The binder covers a surface of pyridoxal phosphate homeostasis protein that is formed mostly by loops, with a few helical residues alongside. This eukaryotic target presents lysine and arginine side chains there, interspersed with tyrosines and other polar groups. The binder, an 87-residue minibinder, meets it mainly with its first two helices.

Target sequence: MSHIAENIRDVQEKIVKASAGKQPIPRLVAVSKTKPAEDVKAAYDVGQRHFGENYVQELVEKAAQLPIDIQWHFIGHLQSNKCKALAAIPNLWVVETIDGVKKATELNKACASRASPLRIFLQINTSGEPQKGGIEPDEVTSVAHHVISNCPNLTLAGLMTIGMAEREEKPNPDFVCLTRCRDVVSAALPDLPALEVSMGMSGDFEEAVELGSTNVRVGSTIFGARNYKK

Starting binder sequence: MSKSEIEFVASELRELAADLAEVEGPLDEKDVEELKKDVVMIFEFGLDEDNLKEFEKEIGIEIKKGKYSKEMVKKFLAIFEEKKEKA

Backbone model:
């Protein structure tokens, strides 16, 4: 047995513990960028179905090789000229990194041929730093409204943040900001179904779960570093 | 080059540099080939085409044709960290 299977079990146990009996248990997304398809298969063989990828070409190639019941998350920077290739992946489950009206519009056009609307999360700049990527918190409702009104091939399913790499403040200000954005959008647009909150990565997913994450993205804790040693 | 592009590329280069730092000694030929694939992927999928061409002019290297080392990854990271601070 590879240690991938043990690492997934360990991460899942930590998610359950951090949930403190609350339901539903947050989703684990195994971030497989830069890892070979056989590492994804090892995680798949022990029950993992949600995987995250940063690069459209890598995702296209992996999706073609791997079981169709994998539910792929695109969590990288979305390029306008890659929207068609991304939309063509039948088991693409969500694009988590929509950072504005332009990208939502472009992805919506590419998704016209899909059997059903594609889930998206809006990526929010929770950092307080205006130069960081993502939608500003005071613009989130406007972008959400645009998606609902103008993007019939997309389903607004949640919000997402990467946050700052080294947060020492507790509670984590990025996570507090994202949950506030979710609450503001839900209040302004009450007909929306409950929105997911995608936050938390290898270094901070337990706190993210405690603070209301529904979707955590864990890579190196599961798969380790890139394999240059062999 | 947009703030989103700079942040993404810097983040990916930082992870790559950290992974390379764990490799003792020089990279063998197989690792050099894999490093090239990783560098090409970061830039070609992290930057819009026009911004990639501008960056290639800035550094004097066509990304698809370069040869890369641990030292070059560190240099690219330093360039993008500087761009991030100025953005």
């Amino acid at each position: 047995m590879s240690h991938i299977a043990e690492n997934i079990r360990d991460v899942q146990e930590k998610i359950v513990k951090a949930s403190a009996g609350k339901q539903p248990i947050p989703r684990l997304v195994a971030v497989s960028k830069t890892k070979p398809a056989e590492d994804v298969k090892a995680a798949y063989d022990v029950g993992q179905r949600h995987f995250g990828e940063n690069y459209v070409q890598e995702l296209v190639e992996k999706a073609a090789q791997l079981p169709i019941d994998i539910q792929w998350h695109f969590i990288g920077h979305l390029q306008s000229n890659k929207c068609k290739a991304l939309a063509a992946i039948p088991n693409l489950w969500v694009v988590e990194t929509i950072d504005g009206v332009k990208k939502a519009t472009e992805l919506n056009k590419a998704c016209a041929s899909r059997a059903s609307p594609l889930r998206i999360f809006l990526q929010i700049n929770t950092s307080g730093e205006p130069q960081k990527g993502g939608i500003e918190p005071d613009e989130v409702t406007s972008v959400a409204h645009h998606v609902i009104s103008n993007c019939p091939n997309l389903t607004l399913a949640g919000l997402m943040t990467i946050g700052m790499a080294e947060r020492e403040e507790k509670p984590n200000p990025d996570f507090v900001c994202l949950t506030r954005c979710r609450d503001v959008v839900s209040a302004a647009l009450p007909d929306l179904p409950a929105l997911e909150v995608s936050m938390g990565m290898s270094g901070d997913f337990e706190e993210a779960v405690e603070l209301g994450s529904t979707n955590v993205r864990v890579g190196s804790t599961i798969f380790g570093a890139r394999n240059y040693k062999k | 080059m947009s703030k989103s592009e700079i942040e993404f590329v810097a983040s990916e280069l930082r992870e790559l540099a950290a992974d390379l730092a764990e490799v003792e000694g020089p990279l063998d030929e197989k690792d050099v080939e894999e490093l090239k694939k990783d560098v090409v992927m970061i830039f070609e999928f992290g930057l819009d085409e026009d911004n990639l061409k501008e960056f290639e002019k800035e550094i004097g290297i066509e990304i698809k044709k370069g040869k890369y080392s641990k030292e070059m990854v560190k240099k690219f990271l330093a360039i993008f960290e500087e761009k991030k601070e100025k953005a």

All structures are computed, and each change in binding is a prediction from the modelled interface rather than a measurement. Every design is made from, and compared with, the running best.

## Design 1: E7S+E34Q

In the starting binder, Glu7 of helix 1 forms a salt bridge with target Lys132, and Glu34 of helix 2 grazes target Tyr228. Following E7S+E34Q, the complex is predicted to be more stable, and this design becomes the running best.

Ser7 only brushes target Gln131, Lys132 and Gly133, whereas Gln34 packs against Tyr228. Binder Asp19 loses a hydrogen bond to the backbone of target Arg226. A neutral amide may settle against the tyrosine ring more readily than a carboxylate, although neither mutation can be credited separately.

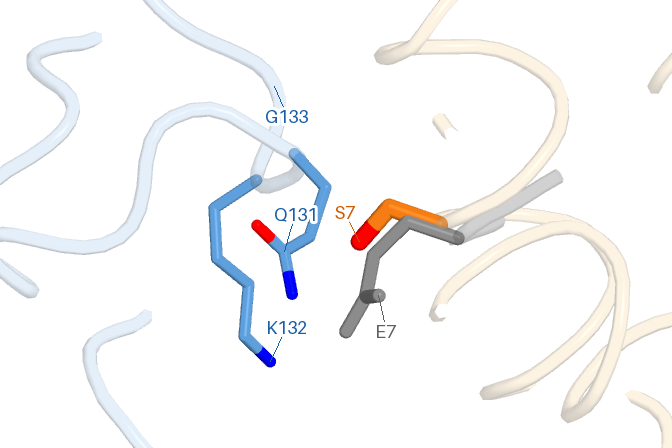
E7S beside target Gln131, Lys132 and Gly133, with the old side chain in gray, the new one in orange and target residues in blue. Only one of the repeated predictions is pictured each time, with dashes for its possible hydrogen bonds; the discussion ignores those that don't recur across predictions.

## Design 2: Q34Y

Binder Gln34 rests against target Tyr228. The Q34Y variant is predicted to have lower affinity and is not kept.

Tyr34 also packs against Tyr228, and binder Asp38 gains packing with target Arg226. These contacts do not account for the decline.

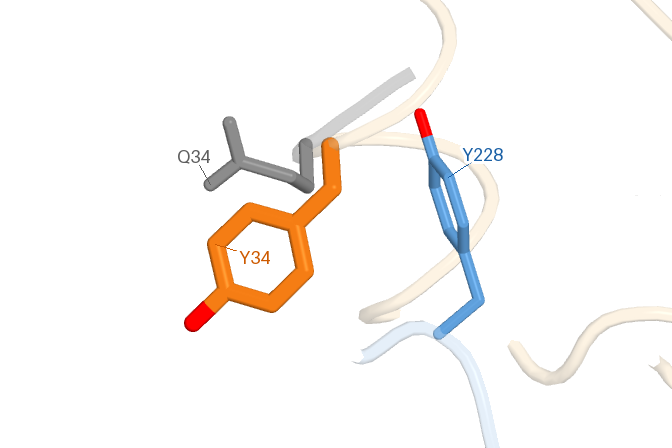
Q34Y beside target Tyr228.

## Design 3: Q34M+I42T

Binder Gln34, which lies against target Tyr228, is mutated together with Ile42, which makes glancing contact with target Tyr55. In the model, Q34M+I42T destabilizes the complex, so the running best stands.

Met34 reaches target Asn227 as well as Tyr228, and Thr42 remains at the margin of Tyr55. Position 34 may prefer a polar amide to a more hydrophobic group, but threonine, which favors helices less than isoleucine, could also be responsible.

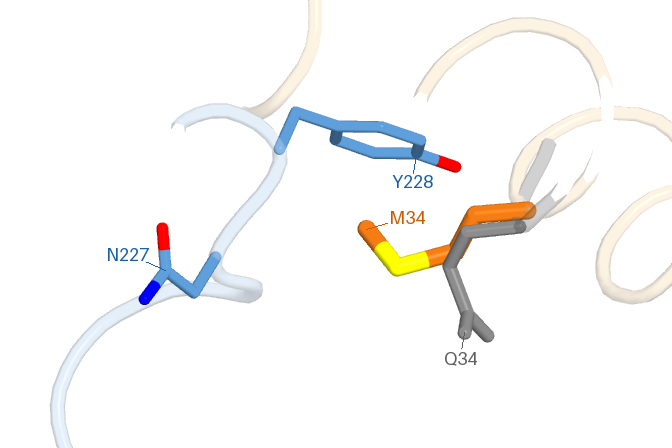
Q34M with target Asn227 and Tyr228.

## Design 4: E12K+G46M

Binder Glu12, in helix 1, forms a salt bridge with target Lys33, hydrogen-bonds to Asn54 and Tyr55, and packs against the latter. Binder Gly46 lightly contacts target His77 and Gln79. Following E12K+G46M, the predicted complex is far less stable, and both mutations are dropped.

The binder can no longer be placed reliably. Lysine probably faces repulsion from Lys33, and its side chain cannot accept hydrogen bonds as glutamate does. Added bulk at position 46 may contribute.

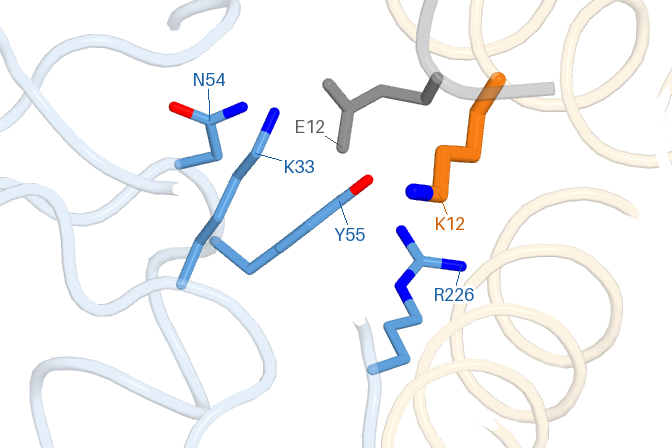
E12K, laid onto the earlier design's pose, with target Lys33, Asn54, Tyr55 and Arg226.

## Design 5: E12D

E12D shortens the binder glutamate that links target Lys33, Asn54 and Tyr55, while preserving its charge. The change is predicted to reduce affinity and is not carried forward.

Asp12 retains the Lys33 salt bridge and the Tyr55 hydrogen bond, but loses the bond to Asn54 and the packing on Tyr55. Binder Phe8 leaves Asn54 and Tyr55 and gains contact with target Ile162, while binder Ser4 switches its hydrogen bond from target Asp99 to His77. Helix 1 apparently shifts to accommodate the shorter side chain, suggesting that reach matters as well as charge.

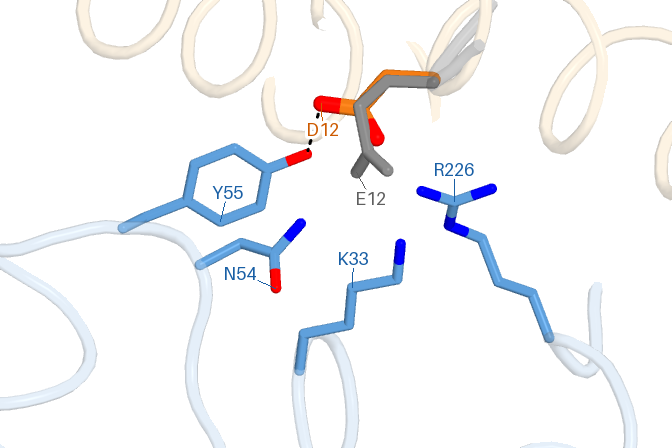
E12D with target Lys33, Asn54, Tyr55 and Arg226.

## Design 6: E5H+D31I

Binder Glu5 packs against target His77. Binder Asp31, in helix 2, lies against target Tyr228 and hydrogen-bonds to the backbone of Lys229. E5H+D31I is predicted to destabilize the complex severely and is discarded.

No dependable binding geometry emerges. The isoleucine side chain cannot form hydrogen bonds, and the pair removes two negative charges facing a lysine-rich surface, either of which could matter.

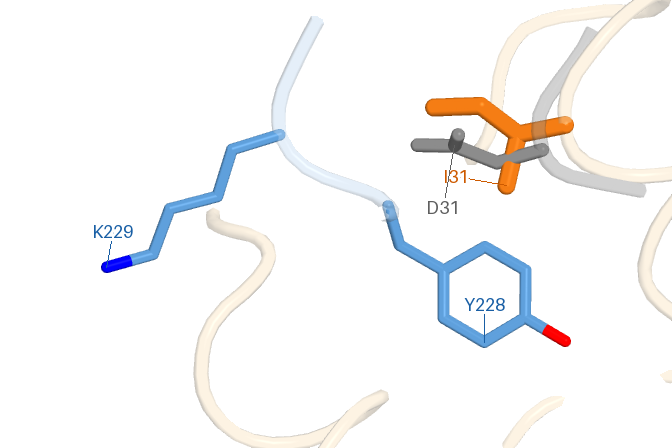
D31I with target Tyr228 and Lys229.

## Design 7: E12Q+L20A

Binder Glu12 engages target Lys33, Asn54 and Tyr55, while Leu20, further along helix 1, packs against target Tyr228. Following E12Q+L20A, the modelled complex is much less stable, and the running best is retained.

The binder's position becomes uncertain. Glutamine has the length of glutamate without the charge, and alanine offers the tyrosine ring little nonpolar surface. Weakening two separate patches at once may explain the size of the loss.

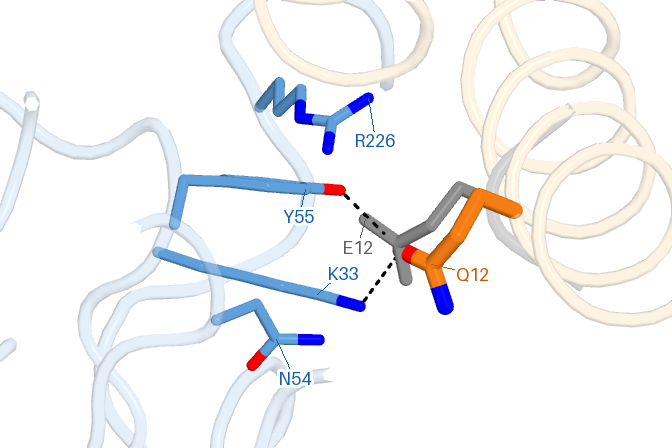
E12Q with target Lys33, Asn54, Tyr55 and Arg226.

## Design 8: V23H+D28L

Both positions lie in the loop between the binder's first two helices, where Val23 packs against target Tyr228 and Asp28 forms a salt bridge with Lys229. The V23H+D28L variant has sharply lower predicted affinity and is set aside.

Its arrangement on the target is unresolved. Histidine may fit poorly in the space that valine fills, and leucine cannot pair with Lys229, but their effects are not separable.

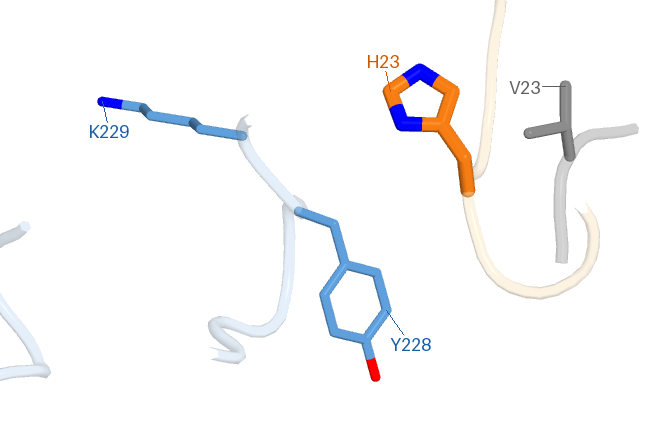
V23H with target Tyr228 and Lys229.

## Design 9: F45E+L47A

Binder Phe45, late in helix 2, packs against target Tyr55, Gln57 and Lys82. Leu47, in the next loop, hydrogen-bonds through its backbone to target Gln79. F45E+L47A stabilizes the predicted complex and becomes the running best.

Glu45 packs against Tyr55 and Val56, hydrogen-bonds to the backbone of Val56 and Gln57, and forms a salt bridge with Lys82. Ala47 only skims Gln79, and binder Asp48 takes up a backbone hydrogen bond to it. Backbone amides at the start of a helix, next to a lysine, make a natural site for a carboxylate. This plausibly explains the gain, though L47A may share in it.

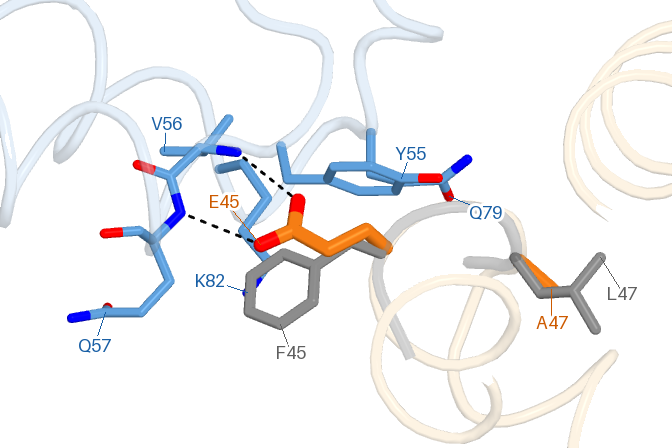
F45E+L47A with target Tyr55, Val56, Gln57, Gln79 and Lys82.

## Design 10: A87G

Ala87, the binder's last residue, has only slight contact with target Gln131. Following A87G, the complex is predicted to be about equally stable, and the mutation is not adopted.

Gly87 makes no persistent contact with the target. A methyl group at the chain end probably contributes little.

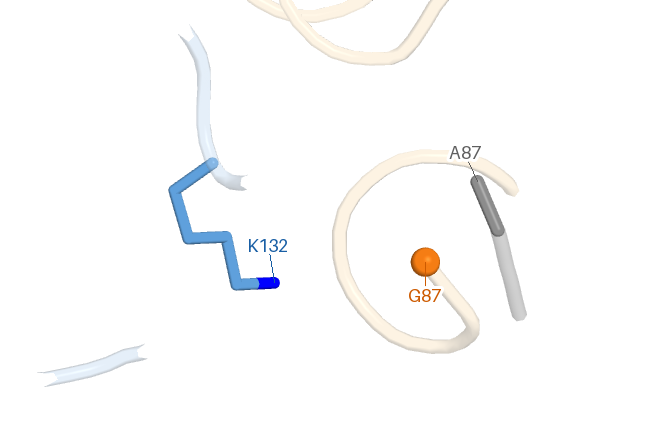
A87G near target Lys132.

## Design 11: E5I

Binder Glu5, early in helix 1, rests against target His77. E5I is predicted to be an affinity-reducing change and is not kept.

Ile5 still packs against His77. Elsewhere, binder Lys84 gains packing with target Gln131, and binder Glu45 loses its packing with target Val56. Since E5H also appears in a design with weaker predicted binding, this position may favor an acidic side chain, although the contacts show no specific bond that requires one.

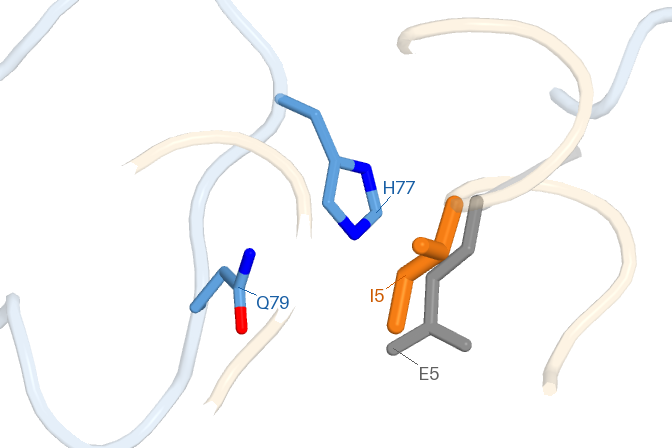
E5I with target His77 and Gln79.

## Design 12: L16Q+D31E

Binder Leu16, in helix 1, packs against target Arg226 and Tyr228, and binder Asp31 also contacts Tyr228. L16Q+D31E greatly destabilizes the modelled complex, leaving the running best in place.

The prediction yields no trustworthy placement. Glutamine brings a polar group into a nonpolar contact, and glutamate may be too long for position 31. Both replacements of Asp31 accompany large losses, but neither is tested alone.

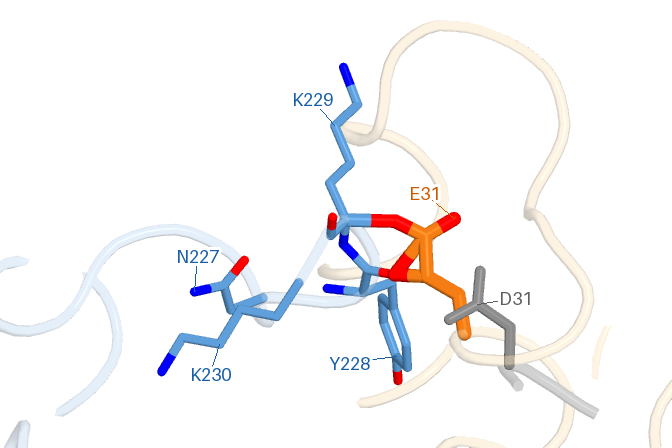
D31E with target Asn227, Tyr228, Lys229 and Lys230.

## Design 13: E12K+K84L

Binder Glu12 bonds with target Lys33, Asn54 and Tyr55, whereas Lys84, in helix 4, merely brushes target Gln131. Following E12K+K84L, the complex is predicted to be far less stable, and the pair is discarded.

The binder again lacks a well-defined position. E12K gives the same result with two different accompanying mutations, which points to the charge reversal beside Lys33 as the likely cause.

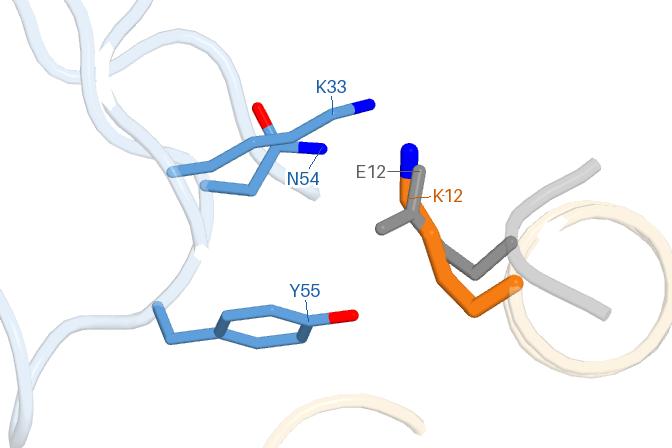
E12K with target Lys33, Asn54 and Tyr55.

## Design 14: E12A+D28S

Binder Glu12 contacts target Lys33, Asn54 and Tyr55, while Asp28 has no consistent target contact in the present running best. The E12A+D28S variant has lower predicted affinity and is not carried forward.

Ala12 only grazes Tyr55, and Ser28 remains unengaged. Binder Phe8 loses packing with target Asn54, and binder Glu45 loses its salt bridge with target Lys82. Removal of the Glu12 network is the likelier cause. The loss is milder than with E12Q+L20A, so neutralizing position 12 need not dislodge the binder, and L20A or the different starting design may account for the contrast.

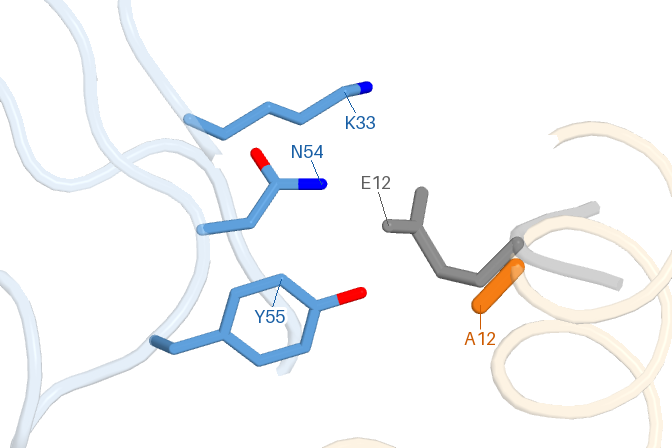
E12A with target Lys33, Asn54 and Tyr55.

## Design 15: M41Q

Binder Met41, in helix 2, packs against target Tyr55. M41Q is predicted to stabilize the complex and gives a new running best.

Gln41 preserves that packing and adds a hydrogen bond to target Glu58, although binder Asp48 loses its backbone bond to target Gln79. Glutamine is similar to methionine in length, so it can probably cover the ring while offering the nearby carboxylate a donor that methionine lacks.

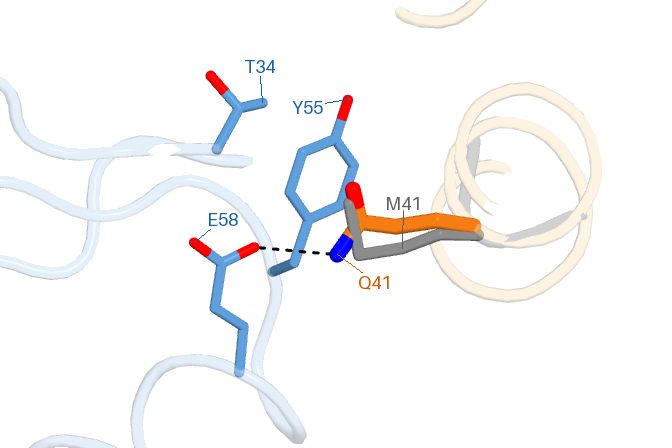
M41Q with target Thr34, Tyr55 and Glu58.

## Design 16: E22K

Binder Glu22, at the end of helix 1, has no sustained contact with the target. Following E22K, predicted stability is essentially unchanged, and the running best stays as it is.

Lys22 just reaches target Ala225. The charge reversal is probably tolerated because this side chain lies at the edge of the interface.

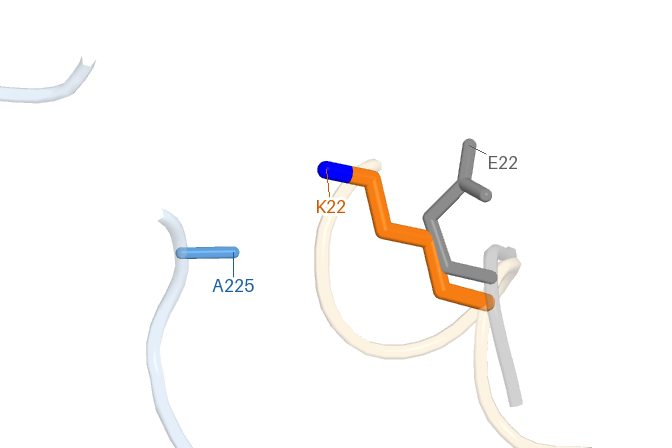
E22K near target Ala225.

## What the target favors

The overall best is design 15, which carries E7S+E34Q+F45E+L47A+M41Q. It has a confidently modelled interface and far better predicted binding than the starting binder.

Final binder sequence: MSKSEISFVASELRELAADLAEVEGPLDEKDVEQLKKDVVQIFEEGADEDNLKEFEKEIGIEIKKGKYSKEMVKKFLAIFEEKKEKA

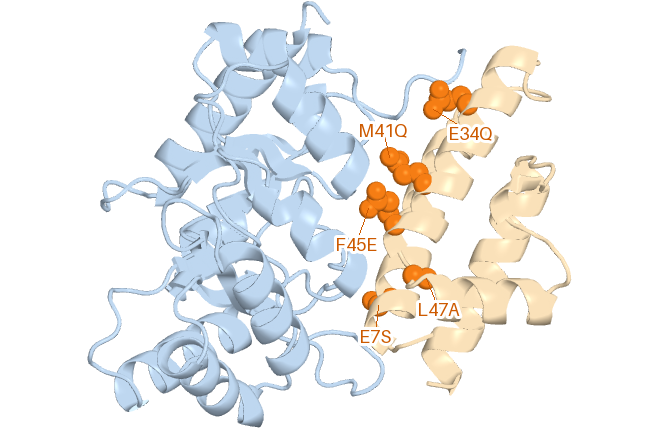
The whole final complex, with the target in pale blue, the binder in pale orange and side chains that differ from the start as orange spheres.

Around target Tyr55, the predictions favor glutamate at binder position 12, long enough to join Lys33, Asn54 and Tyr55. They also favor glutamine at 41, to cover Tyr55 and bond to Glu58, and glutamate at 45, introduced together with Ala47, to meet Lys82 and the backbone of Val56 and Gln57. Binder Phe8, never mutated, supplies aromatic packing beside them, and Glu5 is preferred at target His77.

Around target Arg226 and Tyr228, the modelled interface combines nonpolar packing from binder Leu16, Leu20, Val23 and Leu35 with acidic Asp19, Asp31 and Asp38. Support here comes from contacts and paired mutations, so individual requirements are less certain. Glutamine is favored over tyrosine at binder position 34, while positions 22 and 87 tolerate the changes tried.

The predictions argue against shortening, neutralizing or especially reversing the charge of binder Glu12, and against disturbing the cluster around target Tyr228. Added hydrophobic bulk brings no predicted gain in these designs, which instead favor polar side chains whose length and charge match a specific partner on the target.